Client: A phenylalanine sits on a helix of this target, an NlpC/P60 domain-containing protein from Betaproteobacteria, and I have a minibinder to go with it.

Target: MAESSVEAASQLVMQAFSLLGTHYKFGGDSPEAGFDCSGFIRHIYDTALGKVLPRTSFEMSRLGSTVNIENLAPGDLVFFNTRRRAFSHVGVYIGEGRFIHSPSKGRAVEIVDMHDRYWTKRFNGARRVLPTMMGPTAPATSTPN

Starting binder: MFNKILKYLRKREREELKKAAGDKKEEKKIIKNYKKREKQMEEYFEEGLKSKFVKKLLKFLSQ

Predicted structure:
């Protein structure tokens, strides 16, 4: 179970890396056309895990379970306010205080330091969506079973 | 170190270059984008060498 969670996160992160430098495209959801922020996330979850996510960052922000910033793990979704609306932007956490996202027109899929002042000011929260023994519908508990 | 990802990136680069065949401007964009991707990955792995997750990811990729 913990091993399969690490494998899922590894597959997801590998897919994200394969798309570094892909151009941003508003409404885009494929490597050929380019990606907007949620289109990028939707694509990597689909290709890495066969999991279909909702199309918008706001809808994605309601998935899974809430993760505090100090408990982030690779594969977690990280959300930001970049358009004066909560949860208007999404990326995937890859560890080491970094996330990958498709940022905005004229830019491309990139790795970003979350501790950069721009992103710390805009952080809205994080969600854990990856299927685990303690997935979105399972109780989050520290009691032994 | 991350040879599986590099192979995947190079395969994708070849596929994109095929679709852009004959358009020199688009070919240049594709090459530049894939160079940038590779550089960003190298920096992540170099800086993350002491991370448990990055170490596991590298072991996974070497299998």
């Amino acid at each position: 179970m913990a091993e399969s969670s690490v494998e899922a996160a590894s597959q997801l992160v590998m897919q994200a890396f394969s798309l570094l430098g892909t151009h941003y495209k508003f409404g885009g959801d494929s490597p050929e056309a380019g990606f907007d922020c949620s289109g990028f996330i939707r694509h990597i979850y689909d290709t890495a895990l066969g999991k279909v996510l909702p199309r918008t960052s706001f809808e994605m922000s309601r998935l899974g379970s809430t993760v505090n910033i100090e408990n982030l793990a690779p594969g977690d979704l990280v959300f930001f306010n970049t358009r004066r609306r909560a949860f208007s932007h999404v990326g995937v956490y890859i560890g080491e205080g970094r996330f990958i996202h498709s940022p905005s027109k004229g830019r491309a899929v990139e790795i970003v330091d979350m501790h950069d002042r721009y992103w710390t000011k805009r952080f809205n929260g994080a969600r854990r969506v990856l299927p685990t023994m303690m997935g979105p519908t399972a109780p989050a508990t520290s009691t032994p079973n | 170190m991350f040879n599986k990802i590099l192979k995947y990136l190079r395969k994708r680069e070849r596929e994109e270059l095929k679709k852009a065949a004959g358009d020199k401007k688009e070919e240049k964009k594709i090459i530049k984008n894939y160079k940038k991707r590779e550089k960003q990955m190298e920096e992540y792995f170099e800086e993350g060498l002491k991370s448990k997750f990055v170490k596991k990811l590298l072991k996974f990729l070497s299998q």

How should I read your answers?

Consultant: Every structure and binding effect here is computed, not measured. That phenylalanine is the target's F17. Swaps always name binder residues, and each mutant is built on and compared with the running best, initially your starting binder.

Client: What about F53->L with L57->F?

Consultant: Both are in helix 3, with no assignable contacts because the starting binder has no reliable placement. The mutant ranks worse. It is also unplaced, so contacts offer no explanation.

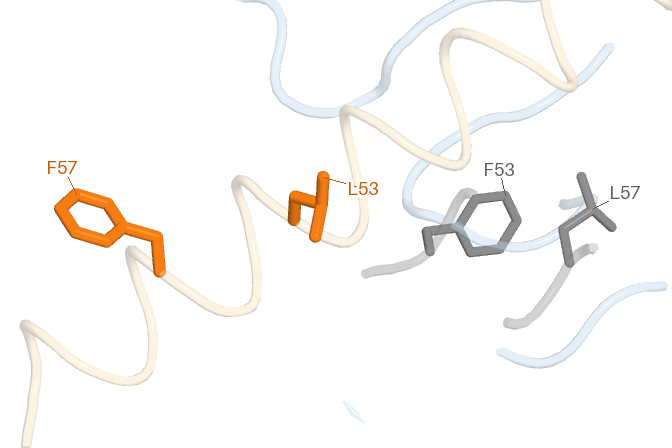
F53->L and L57->F, with the old binder overlaid on the new pose; close-ups show old side chains gray, new ones orange and target residues blue, though none is near enough here. The close-ups each come from a single predicted structure, whose polar contacts are dashed; the description keeps to bonds found in a majority of the models.

Client: And K19->T with F53->Y?

Consultant: These lie in helices 1 and 3, again without known partners. Predicted binding is weaker, and the pose stays uncertain.

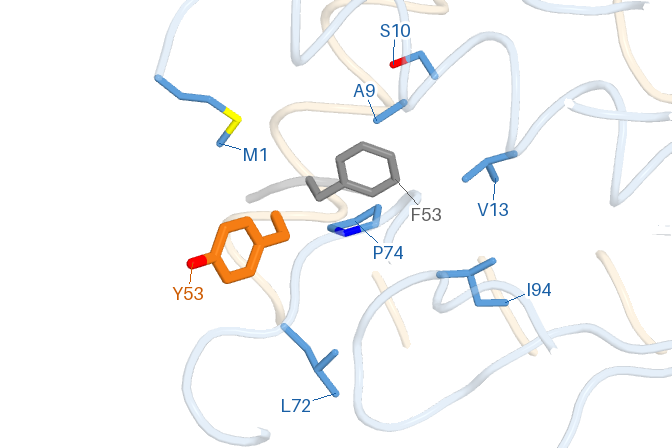
F53->Y beside target A9, S10, V13 and P74.

Client: F45->R with L61->F?

Consultant: Neither F45, in helix 2, nor L61, in helix 3, has defined contacts. This ranks worse, with no dependable pose to show why.

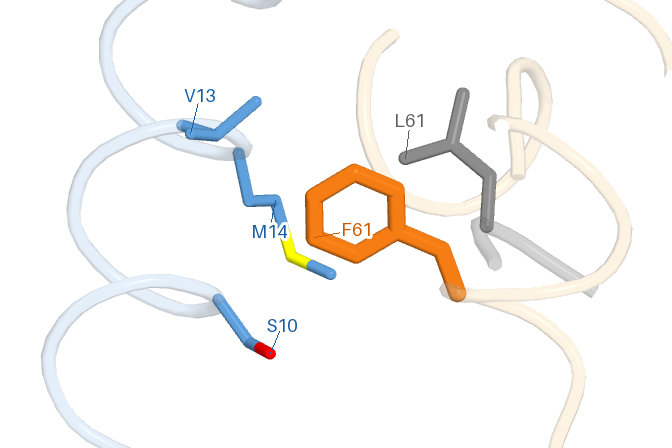
L61->F, overlaid, near target S10, V13 and M14.

Client: How about M41->I with F53->L?

Consultant: M41 is in helix 2, and both lack established partners. The modelled interaction gets weaker, and the binder remains unsettled.

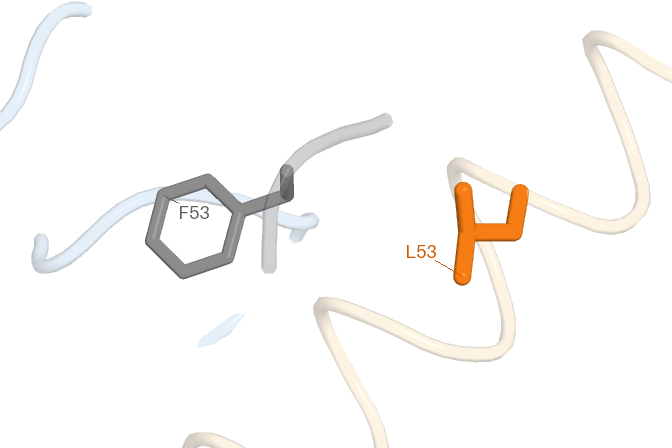
F53->L, overlaid, with no target residue in range.

Client: N33->Q with Y44->V?

Consultant: Both belong to helix 2, their contacts unknown. The pair is predicted to impair binding, again without a trustworthy placement.

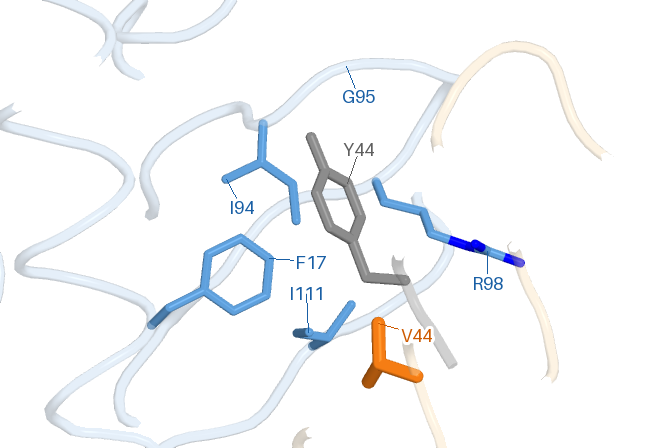
Y44->V near target F17, I94 and R98.

Client: R37->Q with Y44->F?

Consultant: These too are helix 2 residues without defined partners. The mutant ranks far better and becomes the running best. The binder now has a clear pose: Q37 rests against target L20, G21 and E110, and F44 against target F17, I94, E96 and R98. Losing the hydroxyl may let the ring settle on a partly greasy patch, while glutamine may fit more easily than a long, charged arginine. Either swap could be responsible.

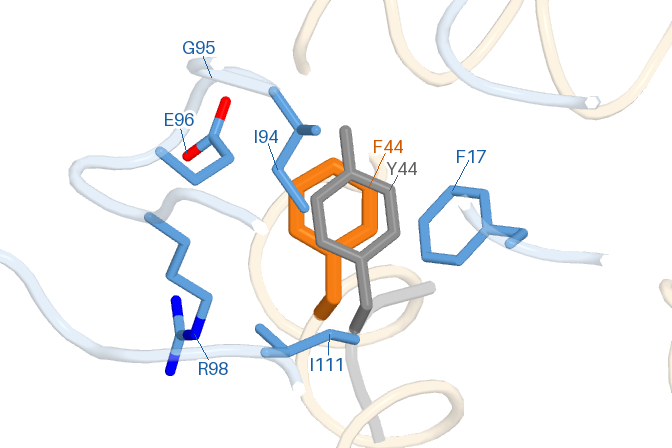
Y44->F among target F17, I94, E96 and R98.

Client: Y8->R with L9->M?

Consultant: In helix 1, both touch target S18, and L9 also meets L20. The ranking is essentially unchanged, so neither is kept. R8 still reaches S18 and M9 still reaches L20. Binder R12 and F60 gain contacts with target T22 and Q11, perhaps offsetting a lost salt bridge from binder K36 to target E110.

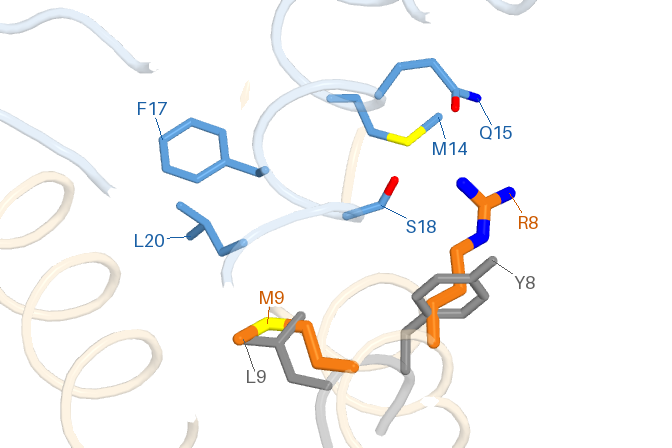
Y8->R and L9->M near target F17, S18 and L20.

Client: Q40->W with E47->W?

Consultant: Along helix 2, Q40 lies against target I111, and E47 forms a salt bridge with target R98. The mutant is predicted to bind far more weakly. Its pose becomes unreliable. Tryptophan cannot replace the charge pairing, and the large rings may crowd the interface.

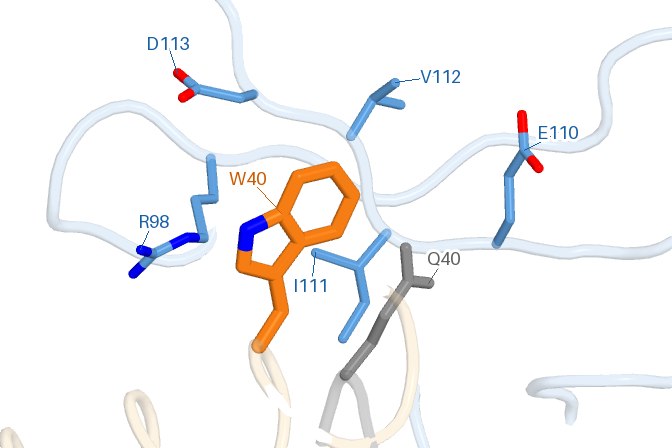
Q40->W near target R98, E110 and I111.

Client: N33->L with K36->N?

Consultant: N33 hydrogen-bonds to the backbone of target G21, and K36 pairs with target E110. This ranks worse. L33 only grazes E110 and N36 has no lasting partner. Binder R12 and Q37 gain backbone hydrogen bonds, but these apparently cannot make up for the lost polar links and helix 1's reduced contact with target S18 and L19.

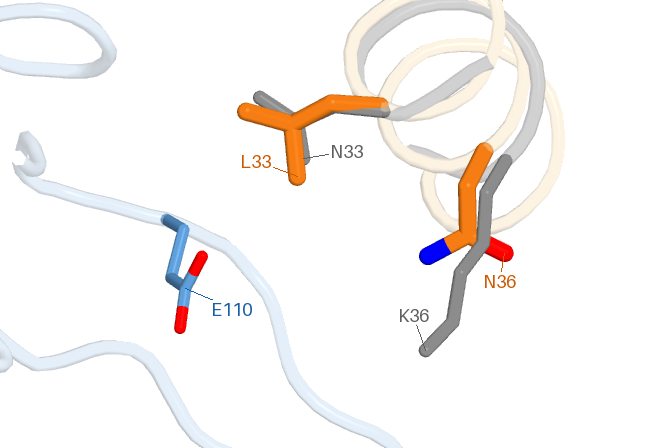
N33->L and K36->N, overlaid, near target E110.

Client: Y34->M with F45->E?

Consultant: In helix 2, Y34 leans on target G21 and hydrogen-bonds to its backbone, while F45 contacts target F17. The modelled interaction gets much weaker, and the placement turns uncertain. Methionine lacks the hydroxyl, and glutamate would put a charge against an aromatic ring; both plausibly cost something.

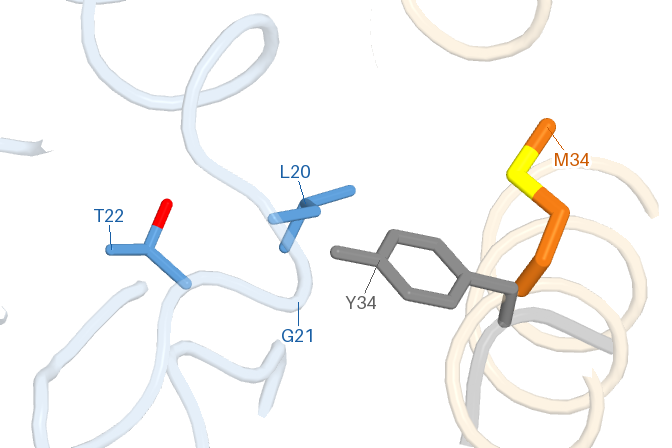
Y34->M near target L20, G21 and T22.

Client: I5->T with N33->S?

Consultant: I5, in helix 1, sits against target F17, and N33 has its bond to target G21. Predicted binding weakens. T5 merely brushes F17 and L20, and S33 holds no consistent contact. Binder Y34 and K36 lose their partners too, although others gain some. Smaller polar side chains probably cover this surface less well.

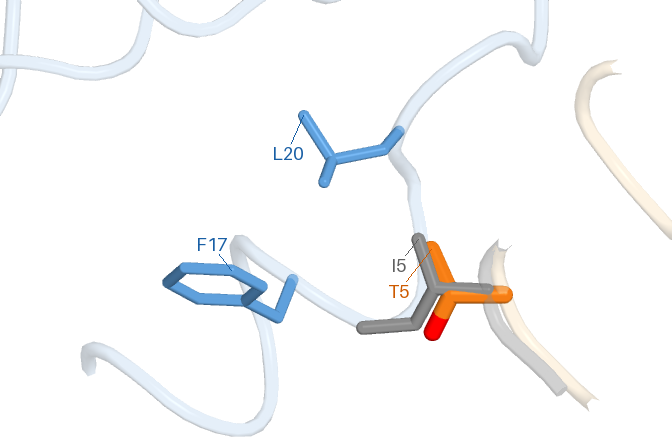
I5->T, overlaid, near target F17 and L20.

Client: K29->E with F44->R?

Consultant: K29, in helix 2, has no regular partner, whereas F44 lies among target F17, I94, E96 and R98. The mutant ranks far worse and loses its defined pose. I suspect arginine, which brings positive charge onto a greasy patch beside R98, though K29->E is not separated from it.

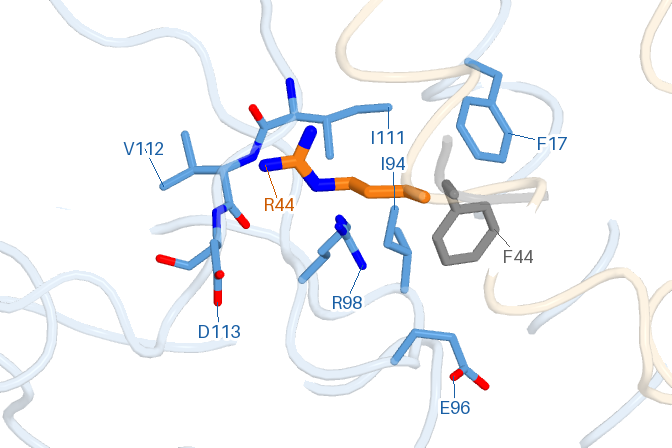
F44->R, overlaid on the earlier pose, near target F17, I94, E96 and R98.

Client: Y34->N with E47->I?

Consultant: Y34 holds target G21, and E47 pairs with target R98. Together the swaps are predicted to impair binding greatly. N34 makes no stable contact, and I47 touches target E96 with the salt bridge gone. Both mutants that replace these positions' original residues singly, alongside other swaps, also fared poorly, which fits a role for the tyrosine and the negative charge without isolating either.

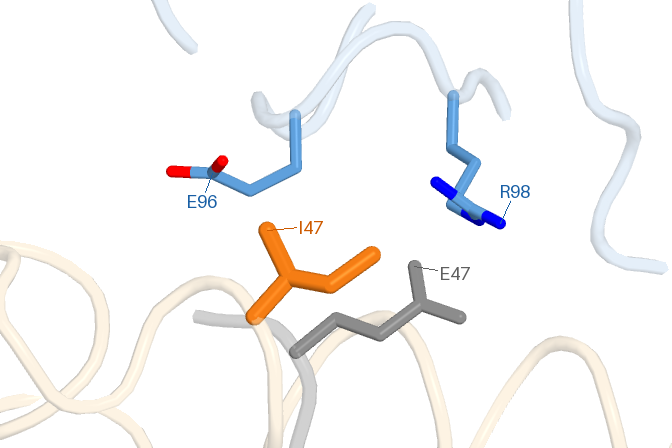
E47->I near target E96 and R98.

Client: I5->L with F60->M?

Consultant: I5 touches target F17, and F60, in helix 3, touches target M14. This mutant is predicted to bind more tightly and becomes the running best. L5 keeps F17, while M60 reaches target S10 as well as M14. Binder Y8 gains hydrogen bonds to the backbone of target S18 and L20, as R12 and N33 each give up a backbone bond. Flexible methionine may follow the target helix better, or leucine may reseat helix 1.

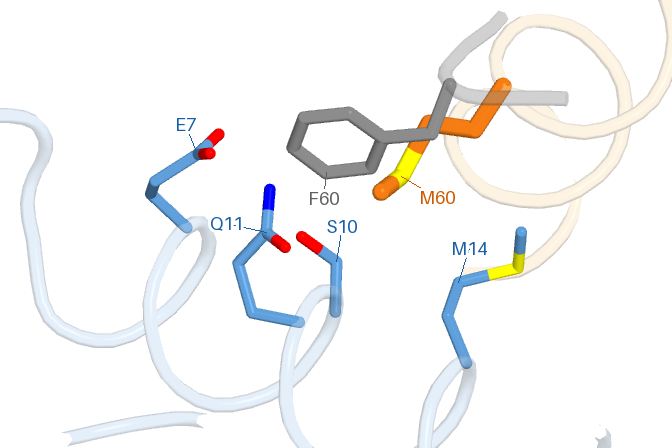
F60->M near target S10, Q11 and M14.

Client: N33->F with Q40->L?

Consultant: N33 now has no persistent partner; Q40 touches target I111 and hydrogen-bonds to R98. The modelled interaction gets stronger, making this the running best. F33 spreads over target G21, A108 and E110, and L40 keeps I111 without the hydrogen bond. A broad ring may cover what leucine and serine scarcely reached, and leucine at 40 is a natural match for isoleucine. The credit cannot be divided.

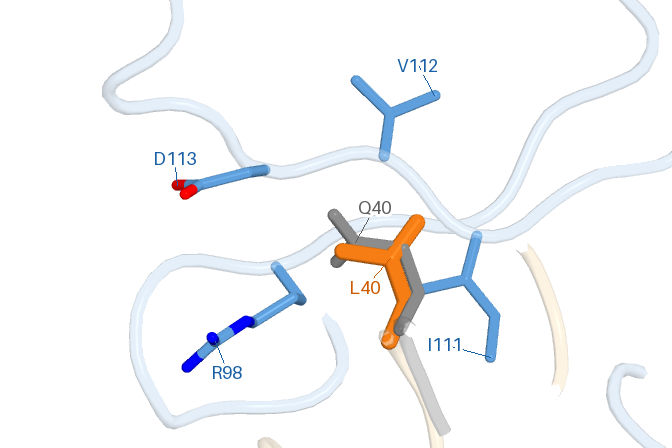
Q40->L near target R98 and I111.

Client: E16->D with F45->P?

Consultant: E16, in helix 1, hydrogen-bonds to target H23, and F45 contacts target F17. This ranks far worse, leaving no credible pose. Proline removes the ring and probably disturbs helix 2, while the shorter aspartate may fall short of H23.

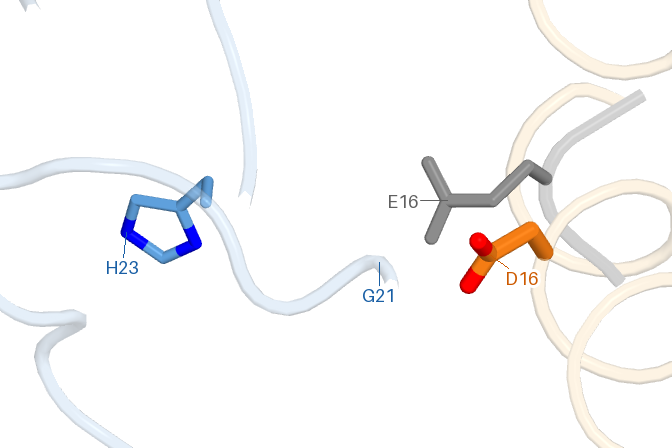
E16->D near target G21 and H23.

Client: Which design comes out best overall?

Consultant: The one carrying I5->L, N33->F, R37->Q, Q40->L, Y44->F and F60->M. It ranks far better than the start, with a confidently predicted interface.

Final binder: MFNKLLKYLRKREREELKKAAGDKKEEKKIIKFYKKQEKLMEEFFEEGLKSKFVKKLLKMLSQ

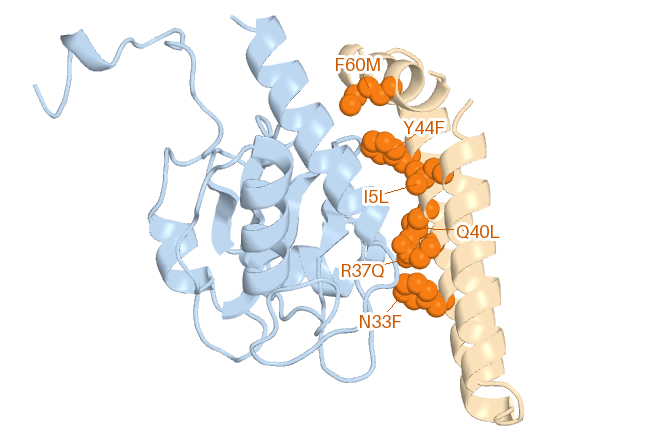
The whole final complex, target pale blue and binder pale orange, with side chains that differ from the start as orange spheres.

Client: So what does this target want from a binder?

Consultant: The predictions favor a hydrophobic cluster around target F17, supplied by binder L5, M41, F44 and F45, with L40 and M41 covering target I111. They favor an aromatic ring at binder 33 over target G21 and A108, and glutamine at 37, bonding to the backbone of I111. In helix 3, nonpolar F53, L57, M60 and L61 cover the target surface around S10, V13 and M14.

Polar partners complete the modelled interface. Binder E43 and E47 pair with target R98, and binder K56 with target E7. Binder Y8, R12 and E16 hydrogen-bond along the target stretch from S18 to H23.

The predictions disfavor charge at binder 44 or 45, proline at 45, a small polar residue at 5, tryptophans at 40 and 47, and losing Y34 or E47. Since the swaps all come in pairs, these preferences for individual positions remain inferences.